The target is 3-methylfumaryl-CoA hydratase from Alphaproteobacteria: MTGPLLPGESLPEIVMVPAALQLFRYSAVTWNAHRIHYDHEWAAHEGHGGLVVHSHLHAANVLRALTQGLGSEWHVRKVAYRIVRSAVAGDTLTARAELTERSADGRTLIFALREYNQNGDSCLEGSATAETRR

The starting design is a 79-residue minibinder: GELVEIDLEKDARFYIQILLADPENDVDLSKLKNAYYDGDTIHLEFDESAKENPEVVEAVVREVEKLKPDRIEISLSFV

The predicted pose of the binder on its target:
Amino acid sequence: MTGPLLPGESLPEIVMVPAALQLFRYSAVTWNAHRIHYDHEWAAHEGHGGLVVHSHLHAANVLRALTQGLGSEWHVRKVAYRIVRSAVAGDTLTARAELTERSADGRTLIFALREYNQNGDSCLEGSATAETRR
Amino acid sequence: GELVEIDLEKDARFYIQILLADPENDVDLSKLKNAYYDGDTIHLEFDESAKENPEVVEAVVREVEKLKPDRIEISLSFV
């Protein structure tokens, strides 16, 4: 990206393909692991096609698009999101952040957040605010 | 799903969650027991055994430093 990001433009997309080990690490660190994230038989018992990706991991994936795309000038302050479709290990989850607003003083950016699976289905919808690091 | 709102300046656990979302990031979080924010400082609490592996602690600090606002400091403790 060679100039300032303009409203209507998106940061580079980020791709995550969740692995079973990654989901297990996530469950362990977050202390509140539901078995559908690490137990194939339990996930199948509840009707899922595999190990279910944590809602916060979806959010972290789209936040990664912001932190990597914005670089050191900006930090993400707030995010609001909802999960609109579940995903499982092995899915290809593509995160996109589109700039929707730059504040008048130039110190705040507002993004629309989206995440899509390998079929083009939306998994996450949301927004985020980034502020200058200084 | 339900709308979830997070203020990253007030939810220090989410910095760790961002690190875990990167499949190429292999930072060792096994010694980190808690992370919390007290208004000015992100506190990282490590297991007492982490004192024997300062490189593990330093790696976690380095990754959080990449994400936090400049004005917020990091404090370490061992429990």

The site combines a strand edge with a helical surface. The binder's first strand and flanking loops pair with the target's backbone from R77 to I83, while its first helix lies against target Y26, H56, A60 and L63. Target arginines R64, R77 and R133 offer charged partners. All structures and shifts in binding described here come from computation, and no experiment has confirmed them.

## Step 1: G1V, K66Y, P69N

What happens with G1V at the binder's N-terminus, K66Y in its third helix and P69N in the following loop?

The result is a far poorer predicted binder than the start. Originally G1 hydrogen-bonds through its backbone to target R82 and I83, K66 grazes target R133, and P69 rests on target H75. The variant cannot be placed reliably, so its contacts offer no explanation.

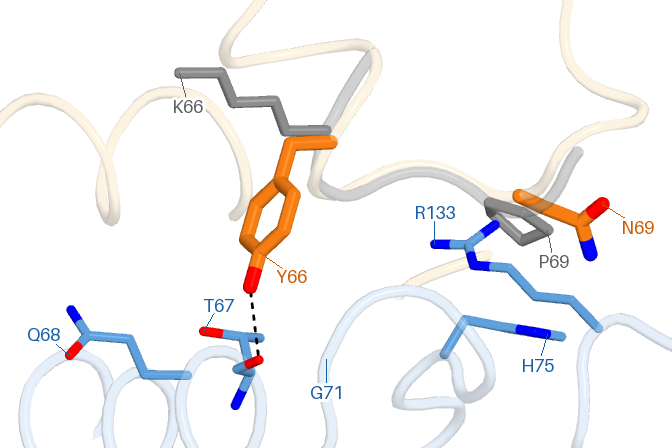
P69N and K66Y near target T67, H75 and R133, with old side chains gray, new ones orange and target residues blue. In every panel, a dashed line is a polar contact in that particular model; the text follows the consensus of the predictions, so the two can differ.

## Step 2: I6Y, F14M, L20I

How does the start respond to I6Y in the first strand, with F14M and L20I in the first helix?

These changes are predicted to destabilize the complex. Y6 adds a hydrogen bond to target H56, but M14 keeps only L63 of the phenylalanine's target partners H56, A59 and L63. Position 20 trades target Q22 and R25 for V29. The losses in the helix may outweigh the new bond.

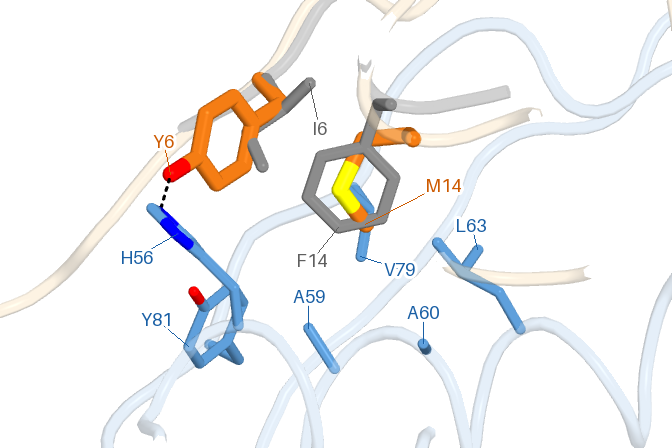
I6Y and F14M among target H56, A59, L63, V79 and Y81.

## Step 3: L3I, D7G, L20F

Do L3I near the N-terminus, D7G in the first strand and L20F in the first helix help or hurt?

This design is expected to be a much weaker binder, so the start remains the running best. There, L3 lies along target A80 to R82, D7 forms a salt bridge with target R77, and L20 meets target R25 and Y26. Glycine cannot keep that bridge, but without a dependable model of the variant, the cause stays open.

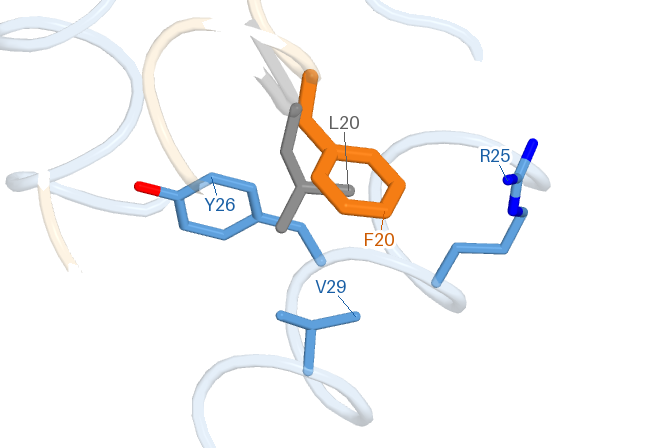
L20F beside target R25, Y26 and V29.

## Step 4: Q17H

What does Q17H, in the first helix, do alone?

It is predicted to stabilize the complex and is carried forward. Like glutamine, histidine touches and hydrogen-bonds to target Y26, but it also reaches target T30 and H56. Binder N25 gains a backbone hydrogen bond to target R25 as well. The flat, polar ring probably fills this spot more fully while preserving the bond.

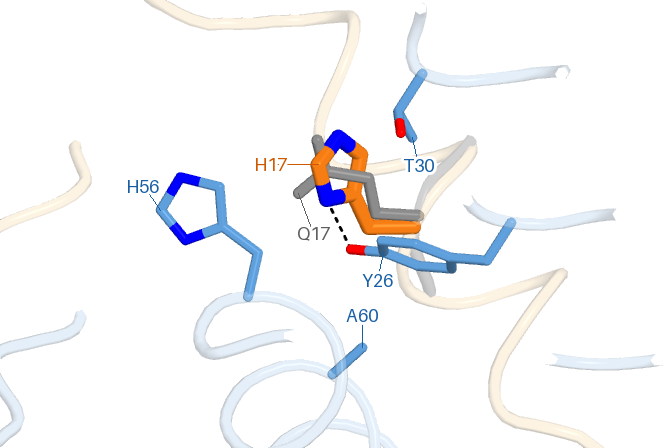
Q17H among target Y26, T30, H56 and A60.

## Step 5: H17M, K66E, K68W

How does the new running best take H17M, with K66E and K68W around the end of the third helix?

It becomes a far poorer predicted binder. Methionine cannot replace the hydrogen bond from H17 to target Y26. Both lysines bond to target R133 through their backbones, so their side chains' role is less clear. No trustworthy arrangement emerges to show what the replacements do.

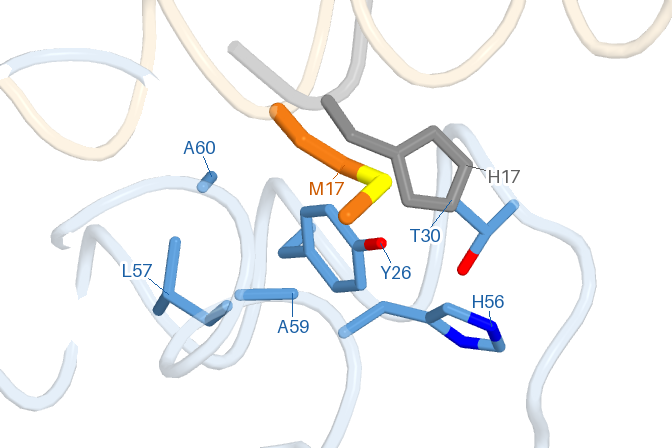
H17M near target Y26, T30, H56 and L57.

## Step 6: I6A, L8Y, H17Q

What if I6A and L8Y, in and just after the first strand, accompany H17Q?

A weaker binder is expected. A6 and Y8 keep their backbone bonds to the target strand, and Y8 adds contact with target L63. Q17 retains target Y26 and H56 but loses T30. Since this reverses step 4, it plausibly contributes, although the other changes may too.

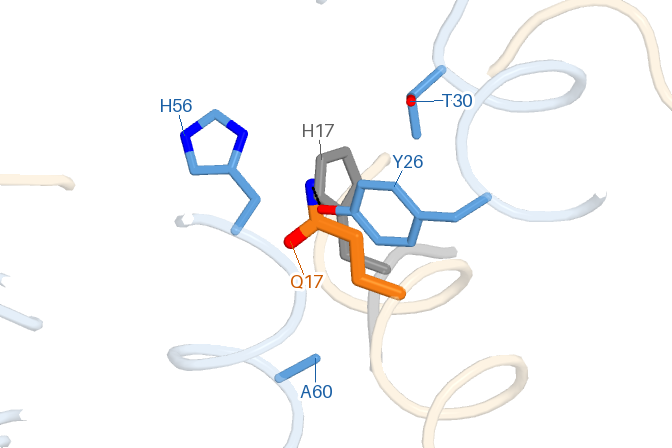
H17Q with target Y26, T30, H56 and A60.

## Step 7: L8R

How does L8R fare in the loop after the first strand?

It is predicted to destabilize the complex greatly. Leucine sits against target V76, whereas arginine turns to target H75 and R77 and comes close to the positive charge of target R133. The backbone bond to R77 survives, so lost hydrophobic contact and charge repulsion are likely causes.

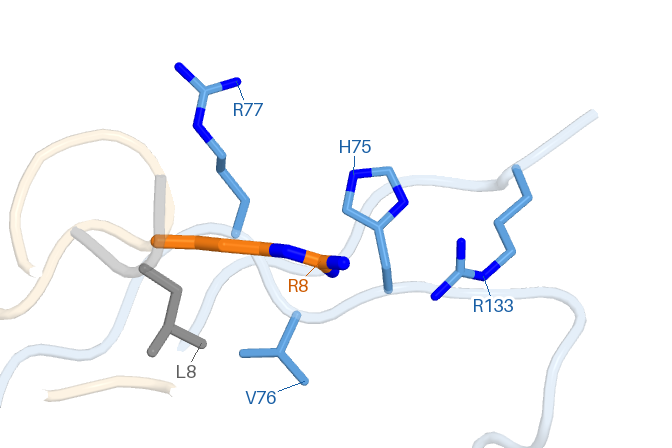
L8R beside target H75, V76, R77 and R133.

## Step 8: L8Q, F14L, A21W

What comes of pairing L8Q with the first-helix changes F14L and A21W?

The combination is a poorer predicted binder. Q8 exchanges nonpolar contact with target V76 for hydrogen bonds, and W21 reaches target M16, Y26 and L57. However, L14 only brushes target H56, where F14 also covers A59, A60 and L63. The new contacts may not repay that loss of buried surface.

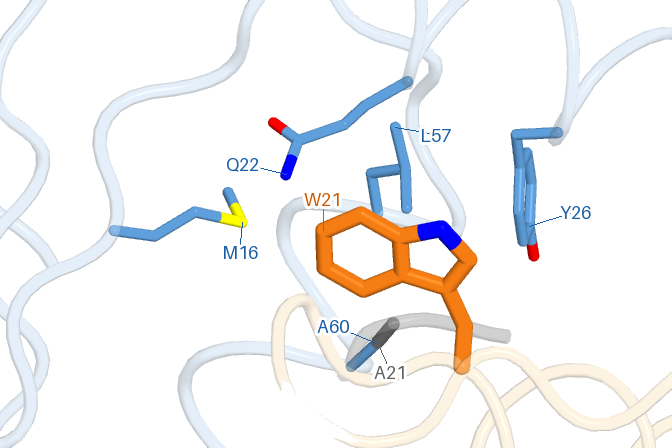
A21W near target M16, Y26, L57 and A60, with the old binder laid onto the new pose.

## Step 9: E9K, I18L, A35V

What follows from E9K in the loop after the first strand, I18L in the first helix and A35V in the second strand?

This design is expected to be a much stronger binder, and all three changes enter the running best. K9 still touches target R77, giving up a salt bridge there but removing a negative charge near target E131. L18 keeps target L63 and adds A60, while position 35 has no lasting target contact in either form. Less repulsion from E131 or a snugger helix could explain the gain, but neither is tested alone.

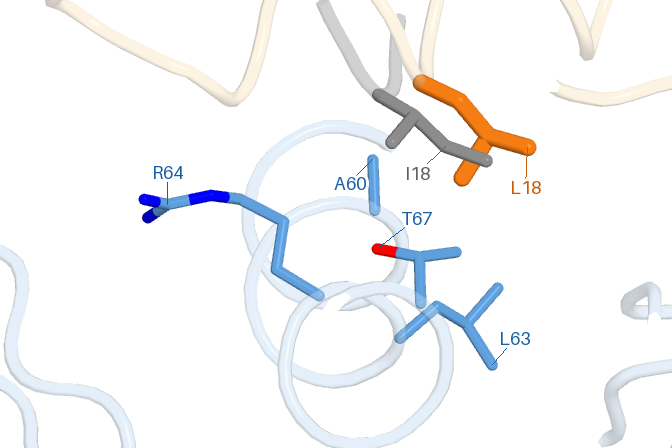
I18L among target A60, L63, R64 and T67.

## Step 10: P69A

Does P69A matter in the loop after the third helix?

Yes, it gives a poorer predicted binder. Both residues touch target H75, so the contacts do not explain the difference. Proline's rigidity may help hold the loop in shape.

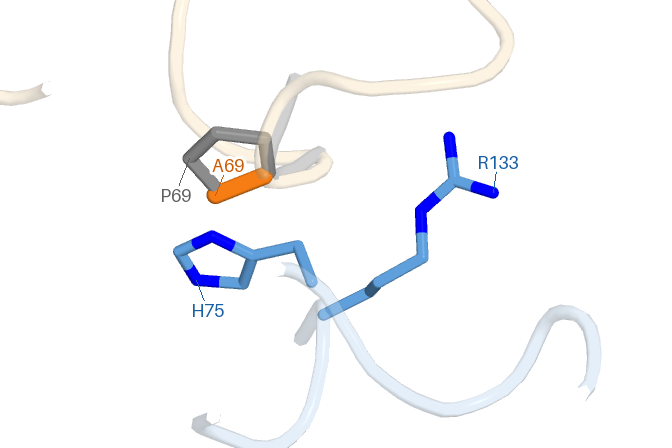
P69A next to target H75 and R133.

## Step 11: E5V, D22Q, D70Y

What is the effect of replacing acidic residues through E5V in the first strand and D22Q and D70Y in loops?

Together they are predicted to destabilize the complex severely. V5 keeps the contact with target A80. Binder D22 and D70, however, form salt bridges with target R64 and R133 respectively, and their neutral replacements hardly reach those arginines. Losing these charge pairs is a likely cause.

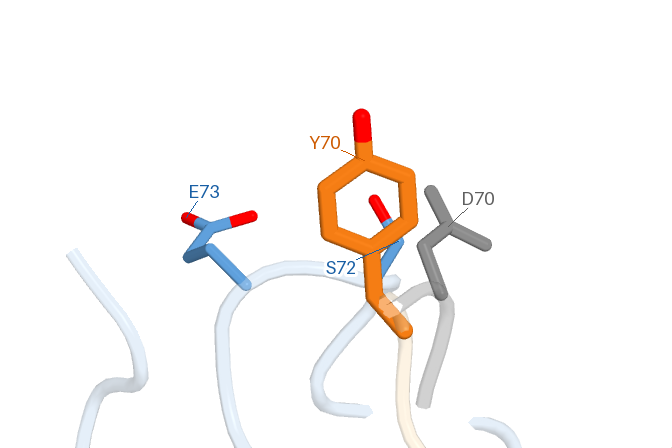
D70Y near target S72 and E73, with the old binder superimposed on the new pose.

## Step 12: V27T

What does V27T do in the loop after the first helix?

The threonine variant is expected to be a weaker binder. Its backbone bond to target R25 persists, while binder E65, K68 and D70 lose backbone bonds to target R133. Those losses may matter, though the local contacts do not show why they occur.

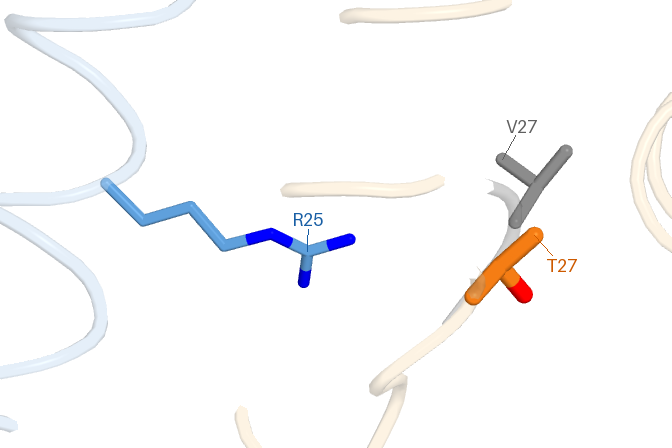
V27T beside target R25.

## Step 13: G1Y

How does the N-terminus respond to G1Y?

Predicted binding is about the same, and the running best keeps glycine. Tyrosine retains the backbone bond to target R82 and leans against that residue, but loses the backbone pairing with target I83. Gain and loss may cancel.

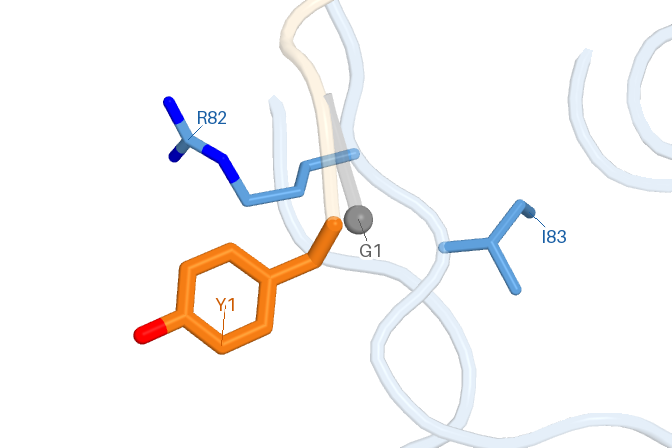
G1Y alongside target R82 and I83.

## Step 14: R13Y, H17Q, D70Q

Where do R13Y and H17Q in the first helix lead when combined with the loop change D70Q?

They yield a far poorer predicted binder. Y13 hydrogen-bonds to the backbone of target V29, which R13 only skims. Yet Q17 again loses target T30, and Q70 leaves target R133 and R134 for S72 and E73, forfeiting a salt bridge. These losses echo steps 6 and 11 and may both contribute.

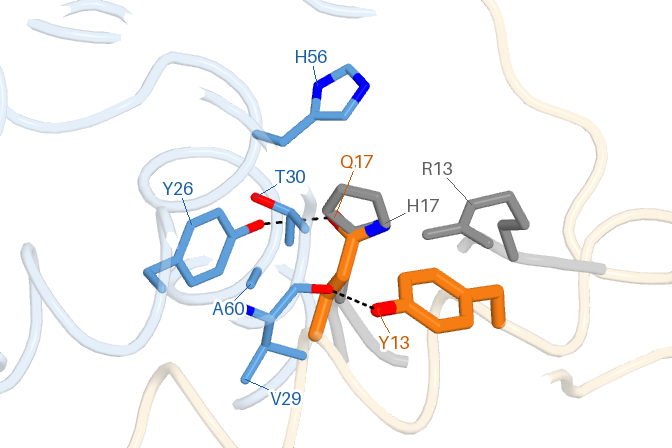
H17Q and R13Y near target Y26, V29, T30 and H56.

## Step 15: H17L

What happens when H17L alone makes this helix position nonpolar?

A much weaker binder is expected. Leucine still touches target Y26 but cannot hydrogen-bond to it, and contacts with target T30 and H56 disappear. Together with the glutamine comparison, this suggests that both histidine's polarity and its shape count.

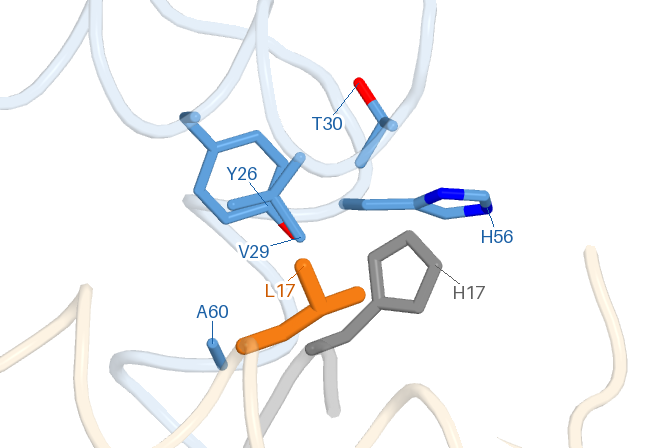
H17L among target Y26, V29, T30 and H56.

## Step 16: E2L, L8F, L29Q

How do the loop changes E2L, L8F and L29Q work together?

They are predicted to destabilize the complex substantially. Position 2 stays at the fringe of the interface. F8 loses target V76 while reaching L63 and V79, and binder Q29 gives up leucine's contact with target V29. Either disturbed hydrophobic contact could be responsible.

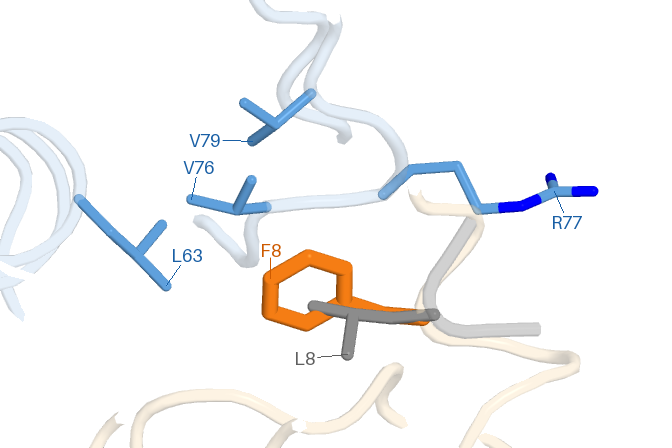
L8F near target L63, V76, R77 and V79.

## Step 17: I16M, L18M, L20A

What results from resurfacing the first helix with I16M, L18M and L20A?

The design is a better predicted binder and becomes the running best. Binder M16 settles against target V29, which isoleucine scarcely reaches, and M18 keeps target L63 while exchanging A60 for V76. The smaller A20 retains only target Y26. Elsewhere, binder R13 bonds to the backbone of target T30, and F14 gains target V79. Flexible methionines and reduced bulk may seat the helix better, but the credit belongs to the set.

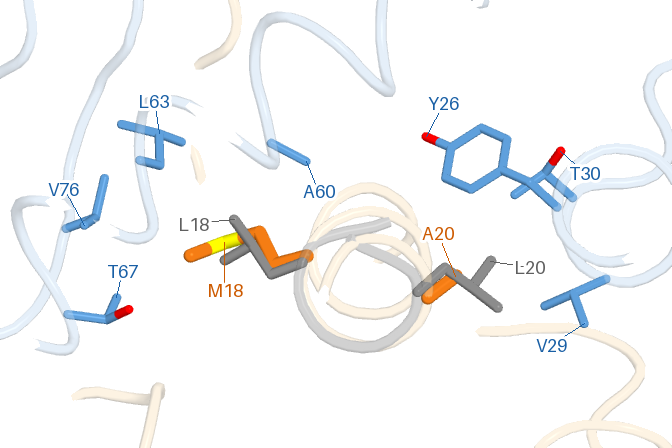
L20A and L18M with target Y26, V29, A60, L63 and V76.

## Step 18: I6T

What difference does I6T make in the first strand?

It produces a far poorer predicted binder. Threonine preserves the backbone bond to target V79 but loses isoleucine's packing against it, and binder F14 loses target A60. The smaller, more polar side chain probably covers this nonpolar patch less well.

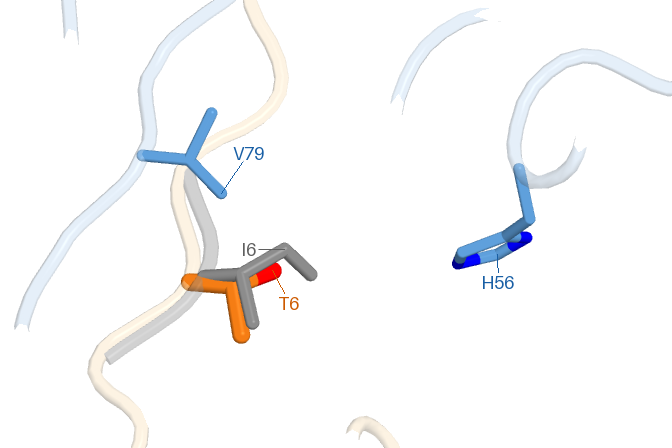
I6T beside target H56 and V79.

## Step 19: D7N, L8M, L67H

How do D7N and L8M at the end of the first strand fare with L67H in the third helix?

The variant is expected to be a much weaker binder and is not kept. N7 loses the salt bridge to target R77, and M8 shifts from target V76 to R77. Binder H67 makes closer contact with target T67, apparently too little to compensate.

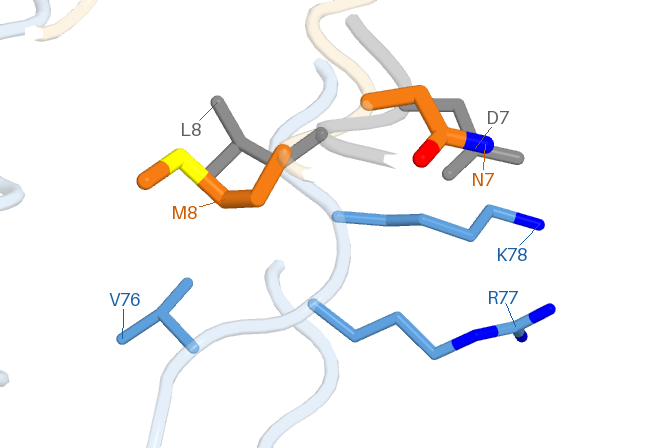
L8M and D7N along target V76, R77 and K78.

## What this target wants

The overall best comes from step 17 and is a far better predicted binder than the start, with a confidently modelled interface. It carries E9K, I16M, Q17H, I18M, L20A and A35V.

Its sequence is: GELVEIDLKKDARFYMHMLAADPENDVDLSKLKNVYYDGDTIHLEFDESAKENPEVVEAVVREVEKLKPDRIEISLSFV

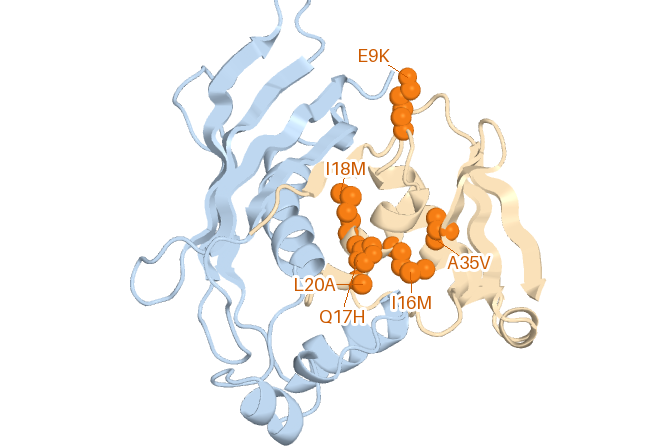
The whole final complex, with the target pale blue, the binder pale orange and side chains that differ from the start as orange spheres.

The predictions favor a binder that pairs its backbone with the target strand through positions 4, 6 and 8 and supports that pairing with branched, nonpolar side chains: I6 against target V79 and L8 against target V76. Threonine at 6 or arginine at 8 is very costly in the models, even with the backbone bonds intact.

In the first helix, the clearest predicted preference is histidine at 17, which hydrogen-bonds to target Y26 and touches T30 and H56. Combined changes suggest, less firmly, an aromatic F14 over target H56, A60 and L63, flexible nonpolar residues at 16 and 18, and tolerance for alanine at 20.

Around this core, the predictions favor proline at 69 and appear to favor aspartates at 7, 22 and 70, facing target R77, R64 and R133, although those acids are only replaced alongside other changes. They argue against threonine at 27, against neutralizing those aspartates, and against giving up established packing just to add a hydrogen bond or a larger side chain.